Researcher: One glutamate stands out on this target, a charge on a helix otherwise rich in oily side chains. What protein is it in, and what is the starting binder?

Modeller: The target is an Rrf2 family transcriptional regulator from a Flavobacteriales bacterium, and the minibinder has 63 residues in three helices. All structures and binding effects here are computed, with no experimental measurement behind them.

Researcher: The target sequence is: MFSKTCEYAFRATVVVATASAKGGRLTLGDIAEQTAAPTAFTAKVLQDLVRAGILTSRRGPNGGFDLPPKVARTVNLRMIMEAIGDVDMDTACVMGLKECRASEPCPLHHEFIQMKNELARVLDNTYVHGLVDALNNGTTHLKR

The starting binder is: DDFEDFYKFLMKKIIRKFIKRLENKGYKSKASKIVLRALERMASSDDGDFSDLLKIIRKIFRQ

Predicted complex (target, then binder):
Amino acid sequence: MFSKTCEYAFRATVVVATASAKGGRLTLGDIAEQTAAPTAFTAKVLQDLVRAGILTSRRGPNGGFDLPPKVARTVNLRMIMEAIGDVDMDTACVMGLKECRASEPCPLHHEFIQMKNELARVLDNTYVHGLVDALNNGTTHLKR
Amino acid sequence: DDFEDFYKFLMKKIIRKFIKRLENKGYKSKASKIVLRALERMASSDDGDFSDLLKIIRKIFRQ
Repeated sequence: MFSKTCEYAFRATVVVATASAKGGRLTLGDIAEQTAAPTAFTAKVLQDLVRAGILTSRRGPNGGFDLPPKVARTVNLRMIMEAIGDVDMDTACVMGLKECRASEPCPLHHEFIQMKNELARVLDNTYVHGLVDALNNGTTHLKR
Repeated sequence: DDFEDFYKFLMKKIIRKFIKRLENKGYKSKASKIVLRALERMASSDDGDFSDLLKIIRKIFRQ
């Protein structure tokens, strides 16, 4: 459904946002370790997220990345996809149905387009702060 | 360790929201019901992923 880079970007954003909710900041190394990803790949993704204004980076010995909780209320999954260059107005590519063309629709084509549009609306309405909250609650339940 | 399960958590959350939107739109066709059943199975299973959904959608729309 999502590219590997996009899946990682969602995870990295939530990792940083979780730390920021506790007043913390994570280094590149912290994020790469927590996400079990190569440092160079992590750095590339974080750079894109900072360039897009999703993450904030601070230089220096106590520097790192953060996502203020107030900003986490305004960032959705579509914004993260756009930040990493996975901009796709046509969610058919995300679902892997590139062969279905509007010029030659099957009887079910219009119903599929409507379902695709509903998936796109889910991405628009899924915010980082909600993922952080739900993951913390889910993690607590899983441990019990 | 908790972050290794993040992708499964995210996909289930997206799928559950998607199911809710499709139900609210009132899609009643045989194809819609098959897709909804597959989504519900993926939402309740730890080993499901979107590749199964893609197979079902392709099968329905190719006929």

That glutamate is the target's Glu118, and the starting design is the template for now. What happens with binder Leu10 to Ile?

Modeller: Predicted binding is reduced. Leu10, in the first helix, rests against target Phe10 and Leu131, whereas the variant has no reliable pose. Isoleucine is just as oily but branches nearer the backbone, which may fit poorly in this template.

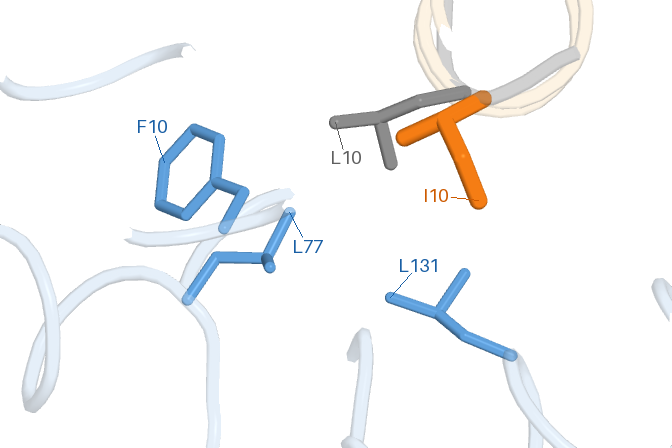
Binder Leu10 to Ile, overlaid on the template's pose near target Phe10, Leu77 and Leu131, with the old side chain gray, the new one orange and target residues blue. Each close-up shows one of several predicted models, with close polar atoms joined by dashes; the discussion ignores those that don't recur across predictions.

Researcher: And the neighbouring Phe9 to Leu?

Modeller: That variant is a poorer predicted binder. The ring of Phe9 covers target Ala134 and Leu135, and with leucine the binder cannot be placed with confidence. A smaller side chain probably covers this nonpolar patch less well.

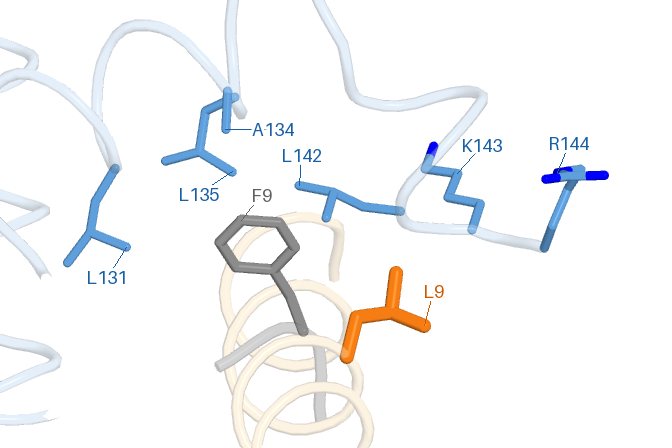
Binder Phe9 to Leu, with target Leu131, Ala134 and Leu135 among the residues shown.

Researcher: What about Tyr27 to Glu, in the loop after the first helix?

Modeller: Predicted affinity decreases. Tyr27 lies against target Glu111 and Gln114, and the variant's position is uncertain. Glutamate gives up the ring and would bring a negative charge toward Glu111, either of which could be costly.

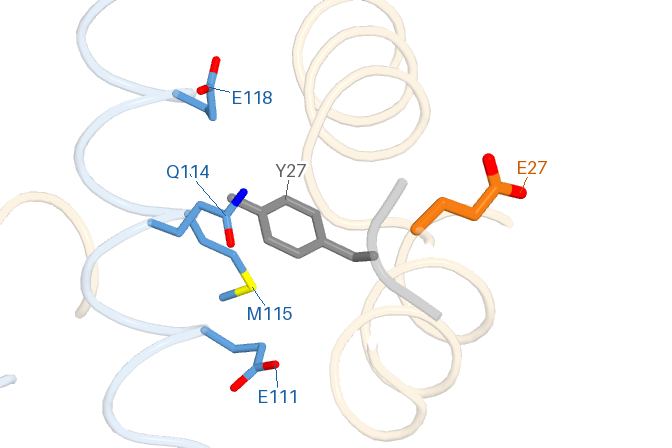
Binder Tyr27 to Glu beside target Glu111, Gln114, Met115 and Glu118.

Researcher: How does Tyr7 to Phe fare?

Modeller: It is predicted to impair binding. Tyr7, in the first helix, both touches target Glu7 and hydrogen bonds to it. No dependable complex emerges with phenylalanine, which lacks only the hydroxyl, so that bond probably matters.

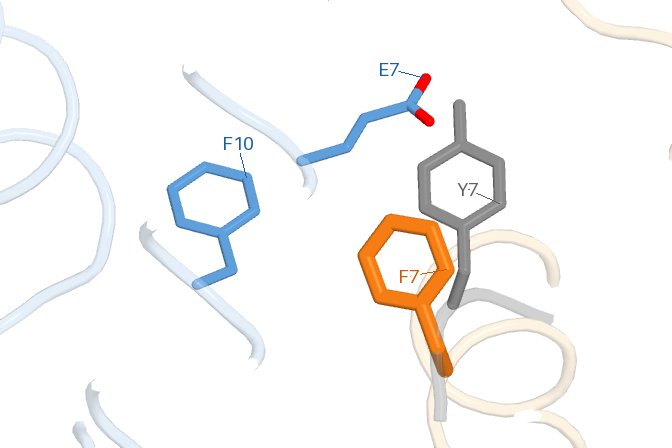
Binder Tyr7 to Phe near target Glu7 and Phe10.

Researcher: What does Arg62 to Asp do, at the end of the third helix?

Modeller: It is expected to reduce affinity, and the variant has no trustworthy pose. The substitution reverses a charge, but Arg62 has no stable contact with the target, so contacts do not explain the result.

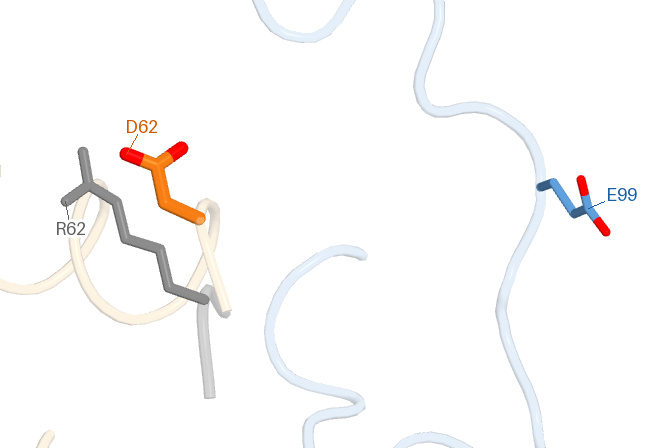
Binder Arg62 to Asp, shown with target Glu99.

Researcher: And Ala31 to Leu, in the second helix?

Modeller: Predicted binding is essentially unchanged. Both alanine and leucine lean on target Leu108, and the extra bulk finds no new partner. The template keeps alanine.

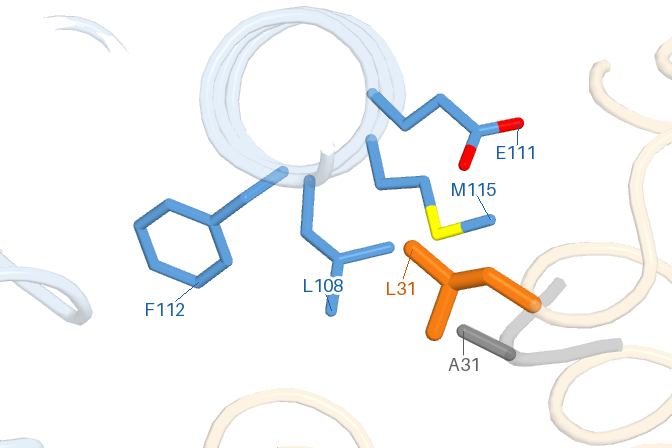
Binder Ala31 to Leu near target Leu108, Glu111, Phe112 and Met115.

Researcher: What about Arg21 to Leu, back in the first helix?

Modeller: Predicted affinity decreases. Arg21 forms a salt bridge with target Glu118 and lies along Arg121 and Val122, while the leucine variant cannot be placed reliably. Leucine would remove the like charge beside Arg121, but the salt bridge seems to be worth more than that relief.

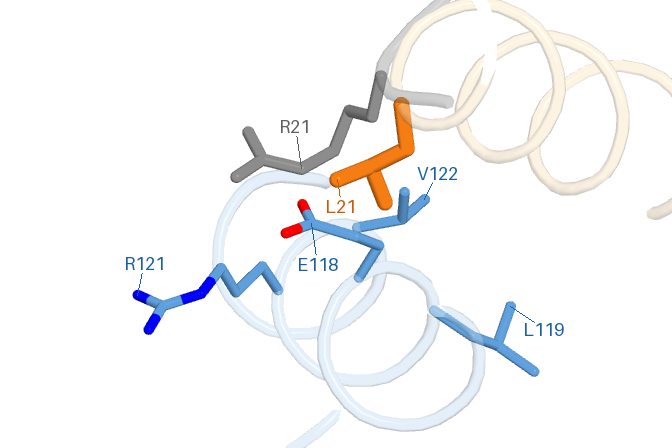
Binder Arg21 to Leu, overlaid on the template's pose near target Glu118, Arg121 and Val122.

Researcher: How about Phe61 to Met, in the third helix?

Modeller: This is a poorer predicted binder. Phe61 nestles against target Leu108 and Phe112, and the methionine variant has no well-defined pose. In this template, a flexible chain may be a poor substitute for the ring.

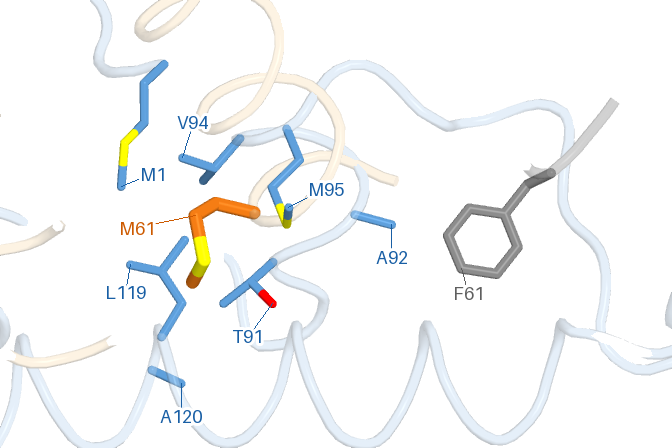
Binder Phe61 to Met, overlaid on the template's pose, with target Met1, Val94 and Met95 among the residues shown.

Researcher: What happens with Asp2 to Tyr, Phe3 to Gly, Phe6 to Val and Phe18 to Leu together, all in the first helix?

Modeller: Predicted binding is greatly improved, and this variant becomes the template. The binder shifts on the target. Asp2 has no lasting contact, whereas Tyr2 grazes target Val15, Thr18, Gln34 and Leu135. Gly3 trades the phenylalanine's contact with Val15 and its hydrogen bond involving Arg11 for a backbone-to-backbone hydrogen bond with Gln34. Val6 keeps Val14 and Leu135 and adds Val15, giving up target Phe10 and Arg11. Leu18 meets Met115, Glu118 and Leu119, just as Phe18 does.

Elsewhere, binder Asp49 gains a salt bridge with target Lys4, though it also nears the like charge of Glu7, and binder Met11 and Ile14 lose target Phe2. Smaller side chains may let the helix settle differently, but no single substitution can be credited.

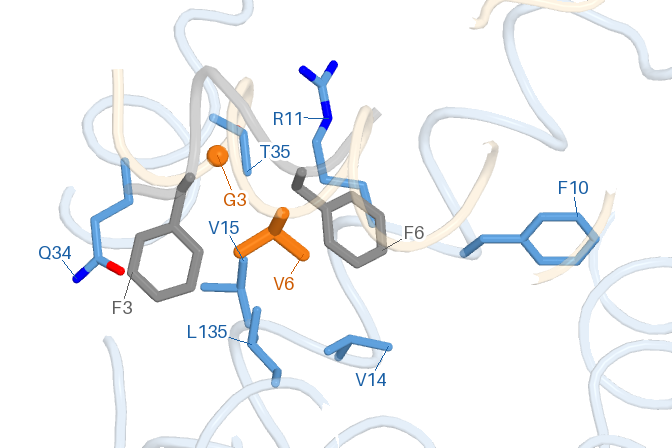
Binder Phe6 to Val and Phe3 to Gly, with target Arg11, Val14, Val15, Gln34 and Leu135 among the residues shown.

Researcher: And the combination of Asp5 to Glu, Met11 to Ser, Arg21 to Tyr and Tyr27 to Ser?

Modeller: Predicted affinity decreases sharply, and no reliable complex remains. In the template, Asp5 has no steady partner and Met11 only brushes target Phe10. Arg21, however, makes the salt bridge to Glu118, and Tyr27 lies on Glu111 and Gln114 while hydrogen bonding to the Glu111 backbone. Losing those interactions is a plausible cause, given the single substitutions at both positions, but the effects cannot be separated.

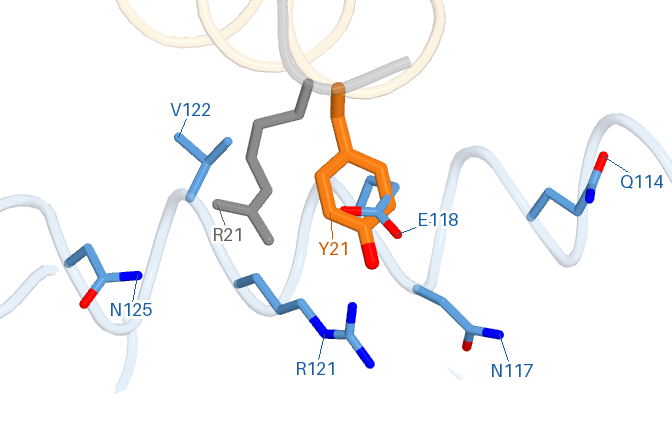
Binder Arg21 to Tyr, overlaid on the template's pose near target Glu118, Arg121 and Val122.

Researcher: What does Phe61 to Met do on the current template?

Modeller: Here it is expected to enhance affinity, and it is carried forward. In the shifted pose, Phe61 sits on target Met95 and Pro107, whereas Met61 only skims Leu108. Binder Tyr2 settles onto target Val15, and the salt bridge from Asp49 to target Lys4 disappears. The contacts offer no clear reason for the gain. The ring has different neighbours in the two templates, which may be why the same substitution has opposite effects.

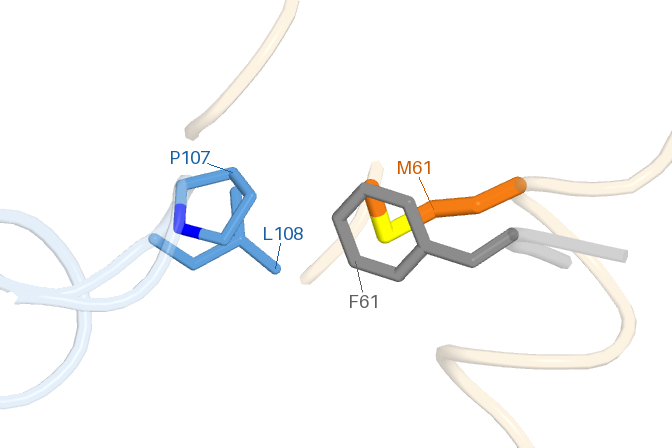
Binder Phe61 to Met near target Pro107 and Leu108, with the earlier binder overlaid on the new pose.

Researcher: What about Phe9 to Val?

Modeller: That is a much poorer predicted binder. Phe9 still covers target Ala134 and Leu135, and with valine the pose is unresolved. As with leucine, the likely problem is too little side chain to span the patch.

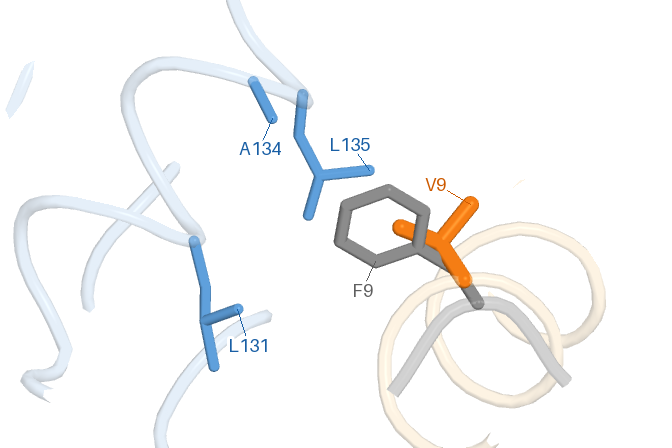
Binder Phe9 to Val beside target Leu131, Ala134 and Leu135.

Researcher: And Ala31 to Gly?

Modeller: Predicted affinity increases, so glycine enters the template. Ala31 presses on target Glu111, while Gly31 has only glancing contact with it and Leu108. Farther away, binder Ile14 gains target Phe2 and Phe10, and Ile15 reaches target Met1 as Phe50 leaves it. Since leucine is tolerated at position 31 in the starting design, simple crowding is a doubtful explanation. Glycine may instead allow a small adjustment that seats the first helix better.

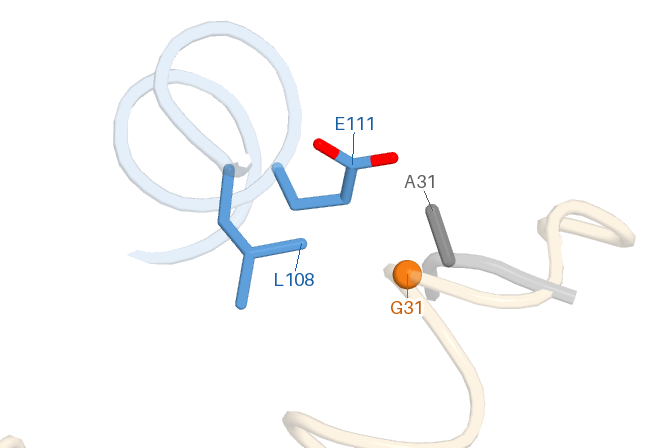
Binder Ala31 to Gly near target Leu108 and Glu111.

Researcher: How does Lys17 to Gln fare, in the first helix?

Modeller: Predicted binding is about the same. Lys17 lies across target Val122 and Thr126, and glutamine keeps only Val122. Binder Phe50 gains target Met1, Phe2 and Leu119, while Ile14 loses Phe2 and Phe10 and Val6 loses Val15. Lysine stays, though its charge appears dispensable.

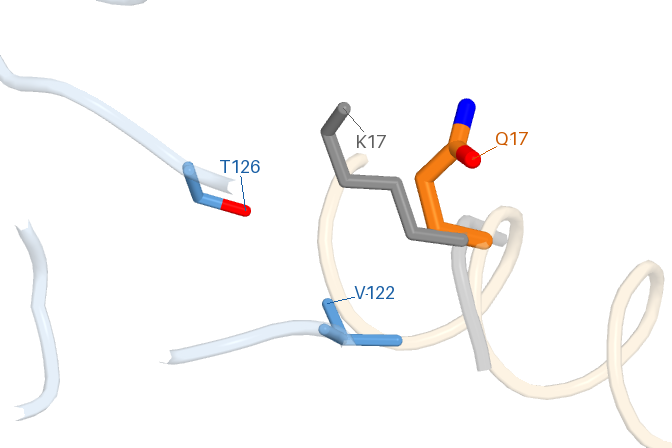
Binder Lys17 to Gln beside target Val122 and Thr126.

Researcher: What about Leu53 to Ile, in the third helix?

Modeller: Predicted affinity hardly moves. Leu53 touches target Met95 and Met115, and isoleucine retains only Met95. Binder Lys13 picks up target Ala134 as Val6 loses Leu135, so the changes may offset each other. The template keeps leucine.

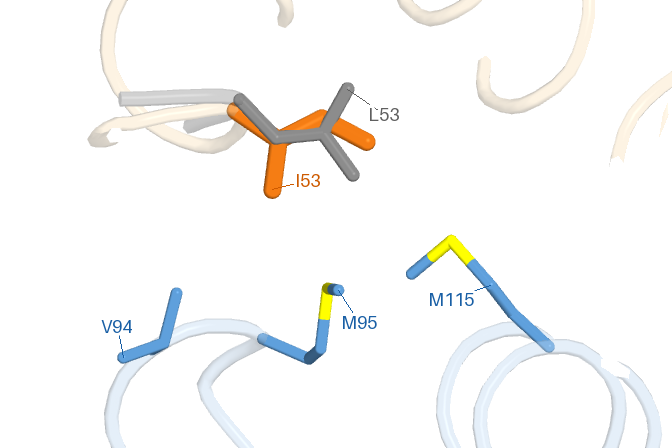
Binder Leu53 to Ile near target Val94, Met95 and Met115.

Researcher: And Leu10 to Ile on this template?

Modeller: This time predicted binding is unchanged, and leucine is retained. Leu10 now meets target Phe10, Arg11, Val14 and Leu131, of which isoleucine keeps Phe10 and Val14. Binder Lys17 gains a hydrogen bond to Thr126 and Tyr27 one to the Glu111 backbone, while Leu39 loses Met115 and Ile57 loses Leu108. This interface seems able to absorb a change of shape that the starting one cannot.

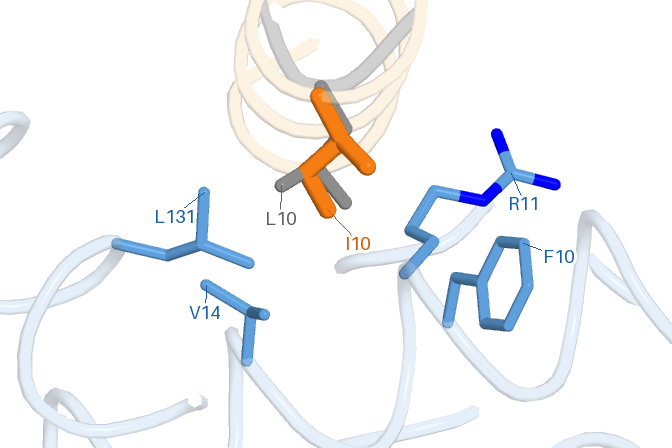
Binder Leu10 to Ile among target Phe10, Arg11, Val14 and Leu131.

Researcher: What does Lys17 to Ile do?

Modeller: It is predicted to impair binding severely. The lysine's contacts with target Val122 and Thr126 give way to a complex that cannot be modelled with confidence. Glutamine is tolerated, so lost charge is an unlikely cause. The position may need a longer, flexible side chain with a polar tip.

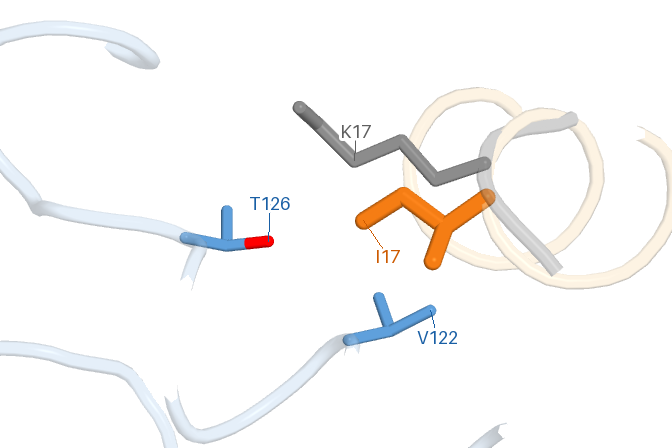
Binder Lys17 to Ile, overlaid on the template's pose near target Val122 and Thr126.

Researcher: And Lys17 to Arg?

Modeller: Predicted binding stays level. Arginine lies on target Val122, as lysine does, and forms a hydrogen bond to Thr126. Binder Arg21 also moves clear of the like charge on target Arg121. Neither change yields a net gain, so lysine remains, but the result fits a preference for a flexible, polar-tipped residue.

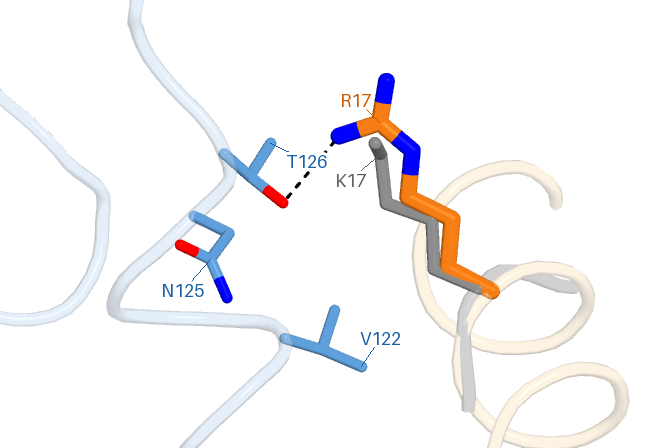
Binder Lys17 to Arg near target Val122, Asn125 and Thr126.

Researcher: Which design is best overall?

Modeller: It is the template carrying Asp2 to Tyr, Phe3 to Gly, Phe6 to Val, Phe18 to Leu, Phe61 to Met and Ala31 to Gly. It is a far better predicted binder than the start, with a confidently modelled interface.

Its sequence is: DYGEDVYKFLMKKIIRKLIKRLENKGYKSKGSKIVLRALERMASSDDGDFSDLLKIIRKIMRQ

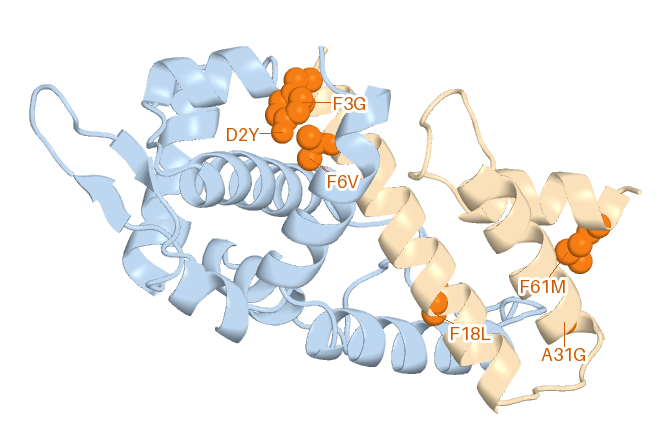
The final complex, with the target pale blue, the binder pale orange and side chains that differ from the start as orange spheres.

Researcher: So what does this target want from a binder?

Modeller: The predictions favor a long first helix with an oily face. Binder Val6, Phe9, Leu10 and Ile14 cover the patch around target Phe10, Val14 and Leu135, and Leu18 and Leu22 lie on Met115. Position 9 does best with its large ring. From the third helix, Leu53, Leu54 and Ile57 cover target Met95, Leu97, Leu108 and Phe112.

Polar partners complete the modelled interface: binder Tyr7 for target Glu7, Glu4 for Arg11, Ser29 for Glu111, and Arg21 and Lys25 for Glu118. Position 17 accepts lysine, glutamine or arginine. Glycine at 31 and methionine at 61 are favored in the shifted pose, while the substitutions at 2, 3, 6 and 18 are supported only as a group.

The predictions argue against shrinking Phe9, removing the Tyr7 hydroxyl, replacing Arg21 with leucine, putting isoleucine at 17 or placing an acid at 27 or 62. Most of these come from the starting pose, and as positions 10 and 61 show, a substitution's predicted effect can change with the template.